The surface this nanobody covers is a mostly aromatic patch on a bacterial cold shock protein, with charged residues around its edge. The target is the cold shock domain-containing protein from Actinocrinis. Cold shock domains are small beta barrels that typically bind single-stranded nucleic acids, using exposed aromatic side chains.

Everything said here about structure and binding is a reasonable guess from a structure prediction model; nothing has been measured.

Target sequence: MSTTGTVKWFNGSKHYGFIAPDGGGRDVFVHRSALRHSGLAELQDGARVSFDLTQDAEHAFAANLVLLEAQADTKAPAETEAQAETGAHANV

Starting binder sequence: EVQLVESGGGLVQAGESLRLSCAASGSISEFIFAGWYRQPPGKQREGVAAILLGIDIRYAESVKGRFAISKANAKNTVYLQMNSLRPEDTAVYYCKVIDSDDEYWGQGTQVTVSS

Folding the sequences together gives this model.
């Protein structure tokens, strides 16, 4: 069955991130390939999502990801990739 | 265009070792995920070992302590060292790599372990 969760973070430049599943447990890896059928280029931190939870070599992966707020964000990340990126975020 | 080529498979006796290699062609500067999978005869493909983000290494329970995954970024190559091989390790082994753009699969290499 599909799983629901909240996006912890998504790196728009490297095209991957992690989701905190609603049921708890390990964070779920999401790559841009899971977003393509939904027409999404990236995810916002805190976004509510539905996805197929798969086990891929003992890692939890999201597949077929869909936003729970029935809205596709049409902002292309490449247009906002100016030097004003808050690059301090990923030091941890 | 990226292509993955597995090598290093073959026929060995139980208890012996093999080292599989998976070489990526083309310009891949960053592996986000690299993993090895196997498909035993008549069964579905299953994960064996993987590295996520260069630091999160995991193994299937059945291979822990016997197999080791590693990668050589300068060679765009992922390895699977398989020690203490058992007949149940017999399978076609595949590698998978995810970079920023896409995921890629190799065509597989046969490993056969006789008793």
């Amino acid at each position: 069955m599909s799983t629901t969760g909240t996006v912890k973070w998504f790196n728009g430049s490297k095209h991957y991130g992690f989701i905190a599943p609603d049921g708890g447990g390990r964070d779920v890896f999401v790559h841009r390939s899971a977003l393509r059928h939904s027409g999404l280029a990236e995810l916002q931190d805190g976004a509510r999502v539905s996805f197929d939870l798969t086990q891929d070599a003992e890692h939890a992966f999201a597949a077929n990801l869909v936003l729970l707020e029935a809205q596709a964000d049409t902002k292309a990340p490449a247009e906002t990739e100016a030097q004003a990126e808050t690059g301090a975020h990923a030091n941890v | 265009e990226v292509q993955l080529v597995e090598s290093g498979g073959g026929l060995v006796q139980a208890g012996e070792s093999l080292r599989l290699s998976c070489a990526a062609s083309g310009s891949i500067s960053e592996f986000i995920f690299a993993g090895w999978y196997r498909q035993p005869p008549g069964k579905q493909r299953e994960g064996v070992a993987a590295i996520l983000l260069g630091i999160d290494i995991r193994y299937a329970e059945s291979v822990k302590g016997r197999f080791a995954i590693s990668k050589a970024n300068a060679k765009n190559t992922v390895y699977l060292q398989m020690n203490s091989l058992r007949p149940e390790d017999t399978a076609v082994y595949y590698c998978k790599v995810i970079d920023s753009d896409d995921e890629y699969w190799g065509q597989g290499t046969q490993v056969t372990v006789s008793s």

Numbering runs sequentially along each chain, so binder positions do not follow a standard antibody scheme.

In the target, strand residues Y16, F18, F29, H31, H59 and F61 form the greasy, aromatic middle of the site. K14, R26 and R32 bring positive charge, while D56 and E58 bring negative charge.

The starting nanobody lays I32 and F33 of CDR1 and L52 and L53 of CDR2 over the aromatic patch, and I98 of CDR3 reaches H31 and F61. Around them, the binder's E30 pairs with the target's K14, its K96 with the target's D56, and its R58 sits by the target's R26, E58 and H59. The backbones of the binder's D56, D99 and S100 add hydrogen bonds to target histidines.

## Trial 1: L52N

The first mutant changes L52, in CDR2, to asparagine, and is expected to reduce affinity strongly. In the starting design, L52 rests against the target's F18, F29 and H59. With N52 the model settles on no reliable pose, so no new contacts can be read. A likely reason is polarity: asparagine is a poor substitute for a greasy side chain among aromatic rings. The starting design remains the best design so far.

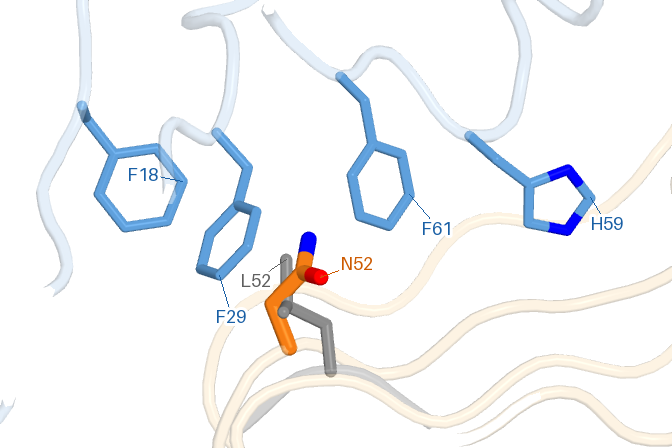
L52N in close-up, with the old side chain in gray, the new one in orange, and the target's F18, F29, H59 and F61 in blue. Only one of the repeated predictions is pictured each time, with dashes for its possible hydrogen bonds; the text counts only contacts that most of the models share.

## Trial 2: L53D

Next door in CDR2, L53 becomes aspartate, a change expected to enhance affinity. L53 lies against the target's Y16 and F18. D53 keeps its contact with Y16 and adds a hydrogen bond to it, and the binder's R58 now also packs against the target's R26. The gain probably comes from that hydrogen bond, which leucine cannot make. L53D is carried forward.

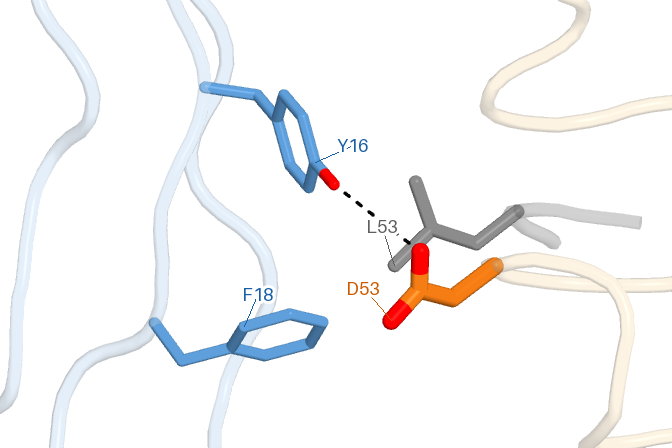
L53D in close-up, with the target's Y16 and F18.

## Trial 3: E30I/D56N/S100P

This mutant joins three changes, one in each CDR: E30I, D56N and S100P. Together they are expected to enhance affinity. In the best design so far, E30 only grazes the target's K14, whereas I30 lies firmly against it. N56 still touches the target's H59, and P100 keeps the contact with K14 while its backbone hydrogen bonds to H31. Isoleucine may suit the carbon-rich length of the lysine chain, but the three changes come as a set and none can claim the gain. All three are carried forward.

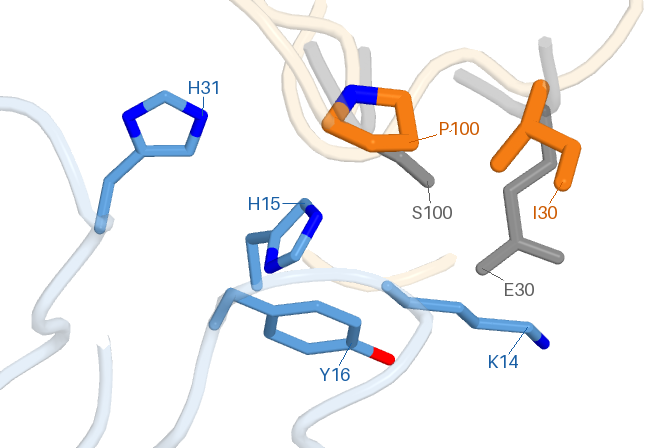
S100P and E30I in close-up, with the target's K14, H15, Y16 and H31.

## Trial 4: I98L

I98, in CDR3, becomes leucine, and the mutant is expected to have strongly reduced affinity. I98 sits against the target's H31 and F61. L98 holds on to H31 but trades F61 for F29. The two side chains are equally greasy and equal in size, so the difference probably lies in how they branch, and so in how they fit. I98 stays.

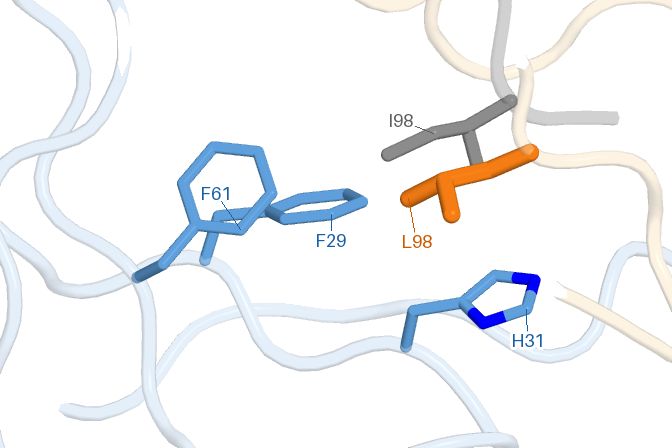
I98L in close-up, with the target's F29, H31 and F61.

## Trial 5: D102N

D102, late in CDR3, becomes asparagine, which is expected to leave affinity about where it was. D102 only brushes the target's H31, and N102 has no steady contact at all. The neighboring D101 picks up a hydrogen bond to the target's H15, with no visible benefit. A residue that touches so little probably has little to lose. The change is not kept.

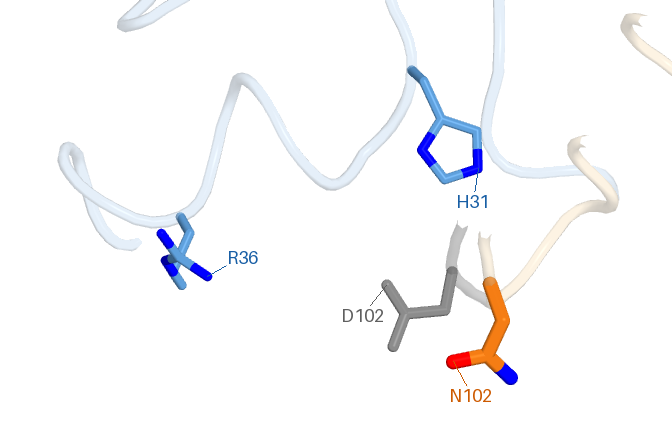
D102N in close-up, with the target's H31 and R36.

## Trial 6: I51F

I51, in CDR2, becomes phenylalanine, and affinity is expected to fall sharply. The residue itself touches the target's H59 only lightly, both before and after. What changes is nearby: the binder's F33 loses its packing on H59. The larger ring may crowd its surroundings and disturb F33. The best design so far keeps I51.

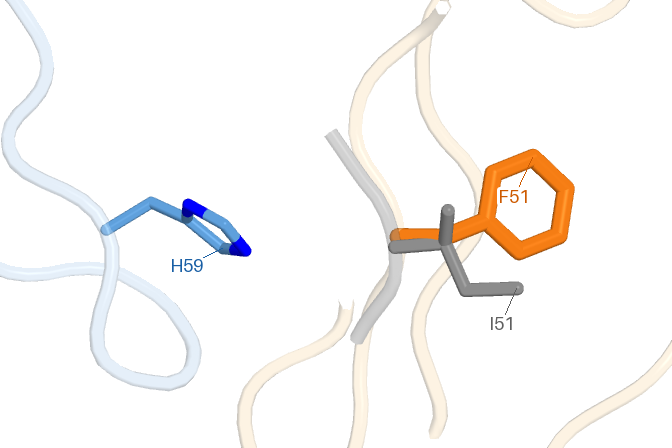
I51F in close-up, with the target's H59.

## Trial 7: P100N

The proline at position 100 of CDR3 becomes asparagine, with a strong expected reduction in affinity. P100 lies against the target's K14, and its backbone hydrogen bonds to H31. The N100 mutant gives no pose firm enough to interpret. Asparagine is more flexible than proline, so the loop may hold its shape less well. P100 remains.

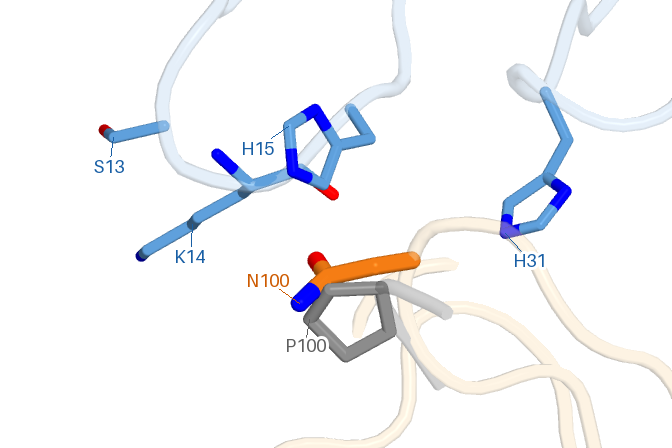
P100N in close-up, laid onto the earlier design's pose, with the target's S13, K14, H15 and H31.

## Trial 8: I32M/Y59R/D101G

Three changes arrive together: I32M in CDR1, Y59R in CDR2 and D101G in CDR3. The mutant is expected to reduce affinity strongly. Beforehand, I32 packs against the target's Y16 and F29, Y59 barely meets E58, and D101 forms a salt bridge with R32. Afterward the model offers no dependable pose. Glycine certainly cannot make that salt bridge, but the trial cannot show which change does the harm. None is kept.

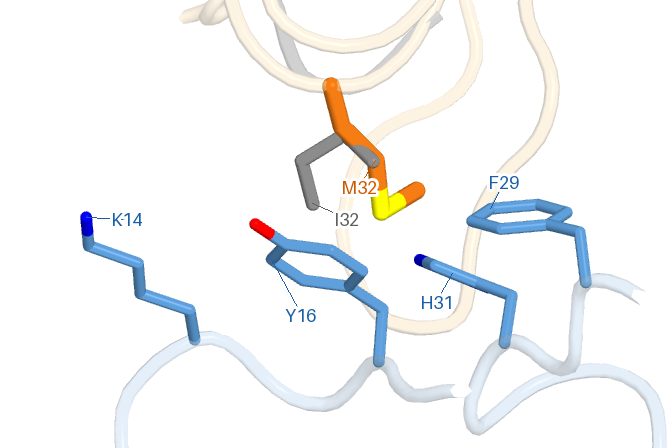
I32M in close-up, laid onto the earlier design's pose, with the target's K14, Y16, F29 and H31.

## Trial 9: F33G/D53E/I57L

F33G in CDR1 is combined with D53E and I57L in CDR2, and the set is expected to reduce affinity strongly. F33 packs on the target's H59 and F61, D53 hydrogen bonds to Y16 and touches F18, and I57 only skims H59. No trustworthy pose emerges for the mutant. Glycine has no side chain to cover H59 and F61, which makes F33G a plausible culprit, though not a proven one. The best design so far is unchanged.

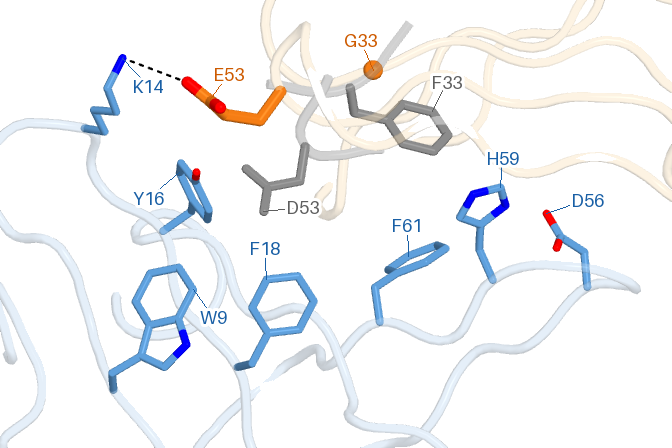
D53E and F33G in close-up, with the target's W9, K14, Y16, F18, D56, H59 and F61.

## Trial 10: R58S

R58, at the edge of CDR2, becomes serine, and a strong reduction in affinity is expected. R58 packs against the target's R26, E58 and H59, even though R26 carries the same charge. The model cannot place the S58 mutant with confidence. Serine is short and neutral, so it probably gives up both the reach and the attraction to acidic E58. R58 stays.

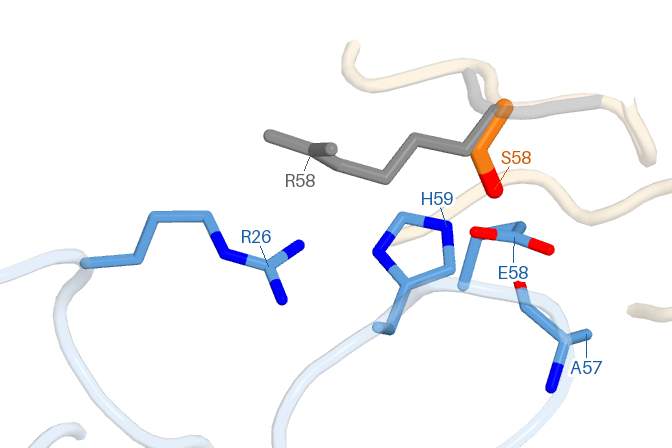
R58S in close-up, laid onto the earlier design's pose, with the target's R26, A57, E58 and H59.

## Trial 11: F31I

F31, in CDR1, becomes isoleucine, and this is expected to enhance affinity. Neither F31 nor I31 has a steady contact with the target, so the contacts do not explain the gain. The effect may be indirect, within the binder itself. F31I is carried forward.

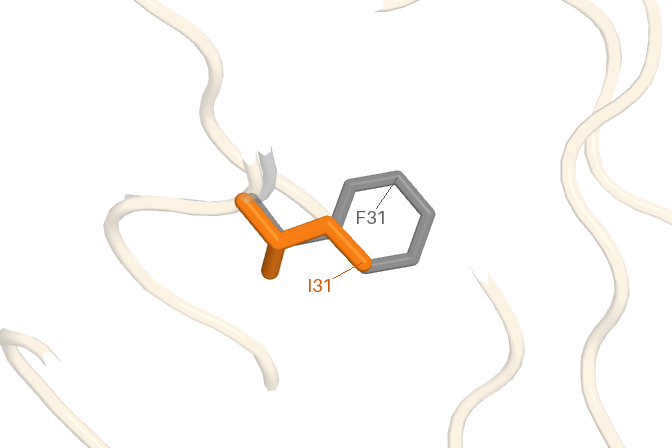
F31I in close-up, with no target residue close enough to be drawn.

## Trial 12: R58Q

R58 is changed again, this time to glutamine, and affinity is again expected to drop steeply. The arginine's packing on the target's R26, E58 and H59 is the same as before, and the Q58 mutant yields no clear pose. Glutamine is longer than serine but still neutral, which suggests that the positive charge matters here. R58 is retained.

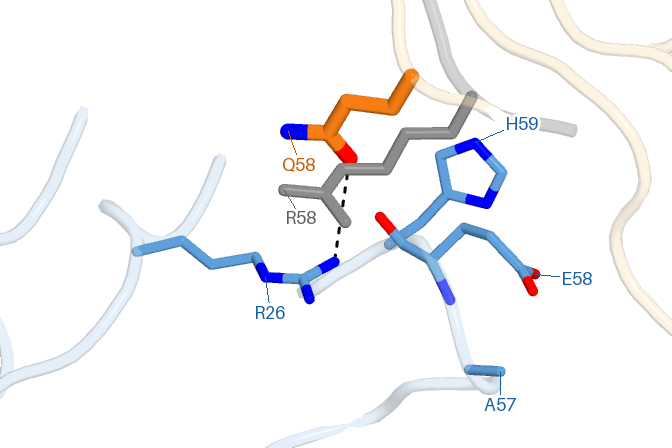
R58Q in close-up, with the target's R26, A57, E58 and H59.

## Trial 13: L52Y/D53Q/D101N

Two neighbors in CDR2 change, L52Y and D53Q, along with D101N in CDR3. The mutant is expected to reduce affinity strongly. L52 covers the target's F18, F29 and H59, D53 hydrogen bonds to Y16, and D101 pairs with R32. None of this can be traced afterward, because the predicted pose is unreliable. Tyrosine is bulkier than leucine and may not fit the same space, but the blame cannot be divided. All three changes are dropped.

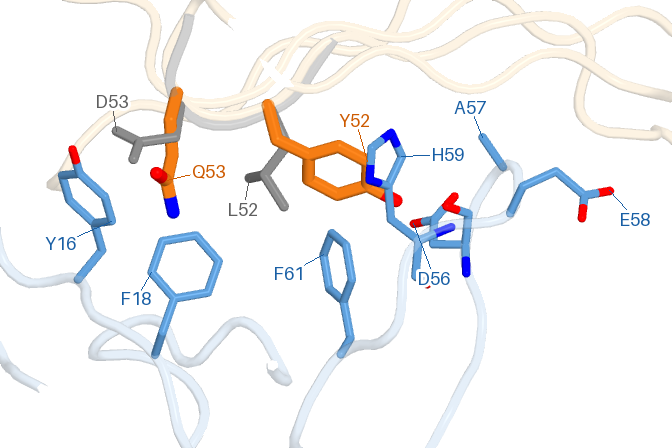
D53Q and L52Y in close-up, laid onto the earlier design's pose, with the target's Y16, F18, D56, A57, E58, H59 and F61.

## Trial 14: Y59K

Y59, in CDR2, becomes lysine, with little expected effect on affinity in either direction. Y59 and K59 both make only a marginal contact with the target's E58. Lysine's charge is opposite to that of E58, but the contact is probably too slight for this to count. The change is not adopted.

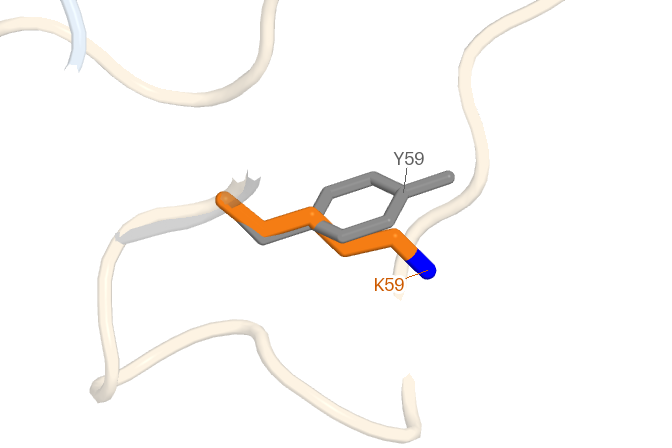
Y59K in close-up, with no target residue close enough to be drawn.

## Trial 15: I51E/I57V/D99L

I51E and I57V in CDR2 join D99L in CDR3, and the mutant is expected to bind about as well as the best design so far. E51 and V57 touch the target's H59 as lightly as the residues they replace. L99 keeps the hydrogen bond to H31, as it can, because the bond comes from the binder's backbone. The salt bridge between the binder's D101 and the target's R32 disappears, at no net cost. None of the three is kept.

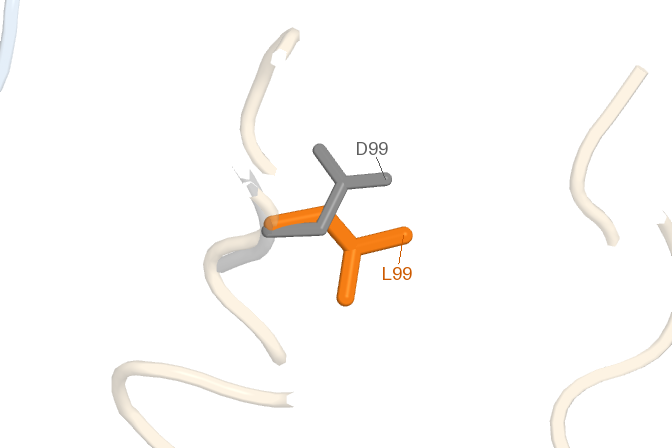
D99L in close-up, with no target residue close enough to be drawn.

## Trial 16: A50N/I51K/L52A

Three consecutive CDR2 residues change, A50N, I51K and L52A, and affinity is expected to fall sharply. A50 gives a backbone hydrogen bond to the target's H59, I51 grazes the same histidine, and L52 packs on F18, F29 and H59. The mutant has no pose worth reading. Alanine is too small to fill leucine's place, a likely part of the loss, though the trial does not isolate it. The original trio stays.

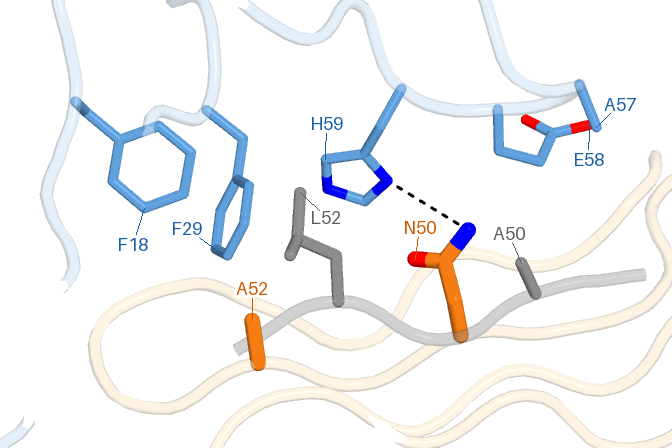
L52A and A50N in close-up, with the target's F18, F29, A57, E58 and H59.

## Trial 17: D53L

D53 goes back to leucine, the residue the starting design had there, and the mutant is expected to reduce affinity strongly. L53 still packs on the target's Y16 and F18, as D53 does, but the hydrogen bond to Y16 is gone. This trial isolates the position, and it suggests that the polar contact is worth more than extra grease. D53 stays.

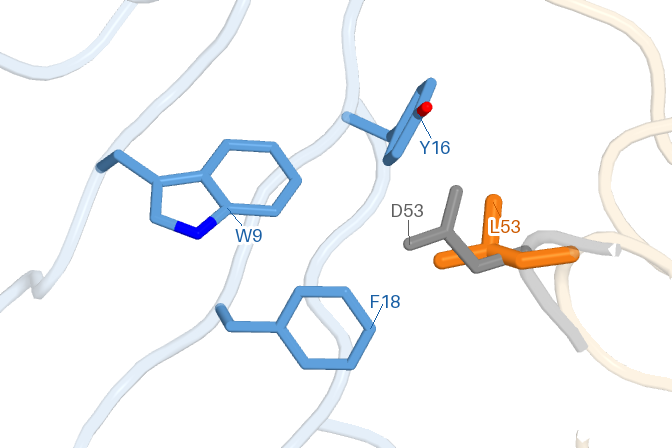
D53L in close-up, with the target's W9, Y16 and F18.

## Trial 18: L52I/I57T/P100L

L52I and I57T in CDR2 are paired with P100L in CDR3, and a strong reduction in affinity is expected. The whole pose shifts. I52 keeps F29 but loses F18 and H59, and T57 has no steady contact. L100 gains H15, and D53 forms a salt bridge with K14, yet I30 leaves K14, F33 leaves H59 and Y37 leaves the target's A57. The new contacts probably do not repay the lost ones, and no single change can be blamed. The best design so far stands.

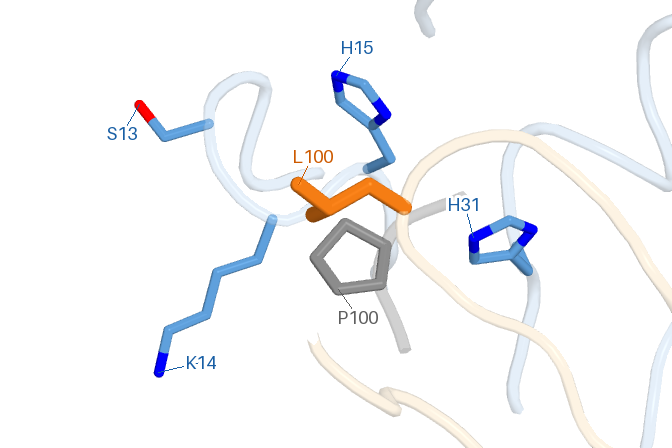
P100L in close-up, with the target's S13, K14, H15 and H31.

## Trial 19: I32V/A50P/D53P

I32V in CDR1 is combined with two prolines in CDR2, A50P and D53P, and the mutant is expected to reduce affinity strongly. I32 packs on the target's Y16 and F29, the backbone of A50 hydrogen bonds to H59, and D53 hydrogen bonds to Y16. The model finds no convincing pose for the mutant. Proline cannot donate a backbone hydrogen bond and its side chain cannot replace aspartate's, so the prolines are likely contributors, but the changes are not separated. None is kept.

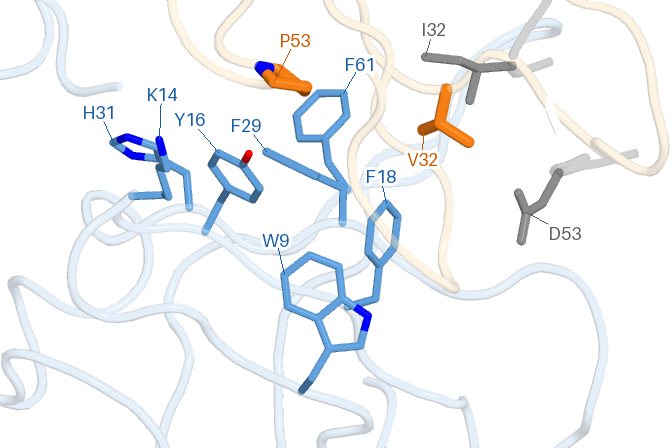
I32V and D53P in close-up, with the target's W9, K14, Y16, F18, F29, H31 and F61.

## The final design and what this target wants

The overall best is the mutant reached with F31I. It differs from the start by E30I/F31I/L53D/D56N/S100P and is expected to enhance affinity strongly, though its predicted interface is only moderately certain.

Final binder sequence: EVQLVESGGGLVQAGESLRLSCAASGSISIIIFAGWYRQPPGKQREGVAAILDGINIRYAESVKGRFAISKANAKNTVYLQMNSLRPEDTAVYYCKVIDPDDEYWGQGTQVTVSS

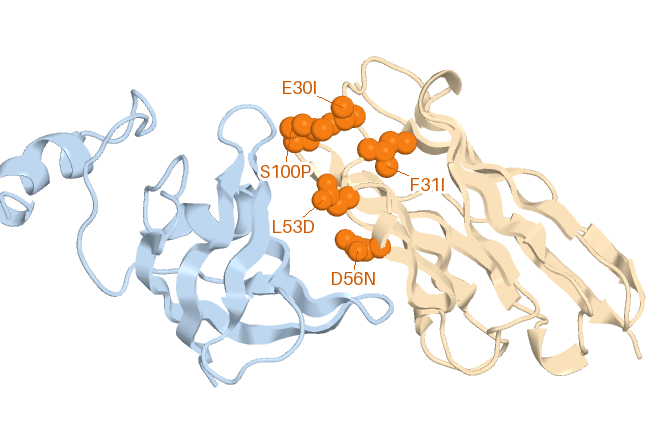
The whole final complex, with the target in pale blue, the binder in pale orange, and the side chains that differ from the start as orange spheres.

The predictions favor a binder that is greasy in the middle and polar at chosen points. Position 52 wants leucine against F18, F29 and H59: asparagine fails there alone, and tyrosine, alanine and isoleucine fail in company. Position 98 wants isoleucine, since even leucine is costly. I32 and F33 also cover the aromatic patch and look worth keeping, though they are only ever changed alongside other residues.

Position 53 favors aspartate, which hydrogen bonds to Y16. Leucine is worse in both direct comparisons, while glutamate, glutamine and proline fail only within groups. Position 58 favors arginine, near the target's E58, and neither neutral replacement holds up. Proline at position 100 is better than asparagine, and leucine there fails only in company. Isoleucine at 30, asparagine at 56 and proline at 100 arrive together, so their separate worth in that gain is unknown. Isoleucine at 31 helps for reasons the contacts do not show.

Other places are more forgiving. Positions 59 and 102 each accept a single change with little effect. Position 99 tolerates leucine, in keeping with a hydrogen bond made by the backbone. Position 51 tolerates glutamate but not phenylalanine, so weak contact with the target does not make a position free to change. What the predictions advise against is polar or poorly fitting side chains over the aromatic patch, loss of the positive charge at 58, and added bulk at 51.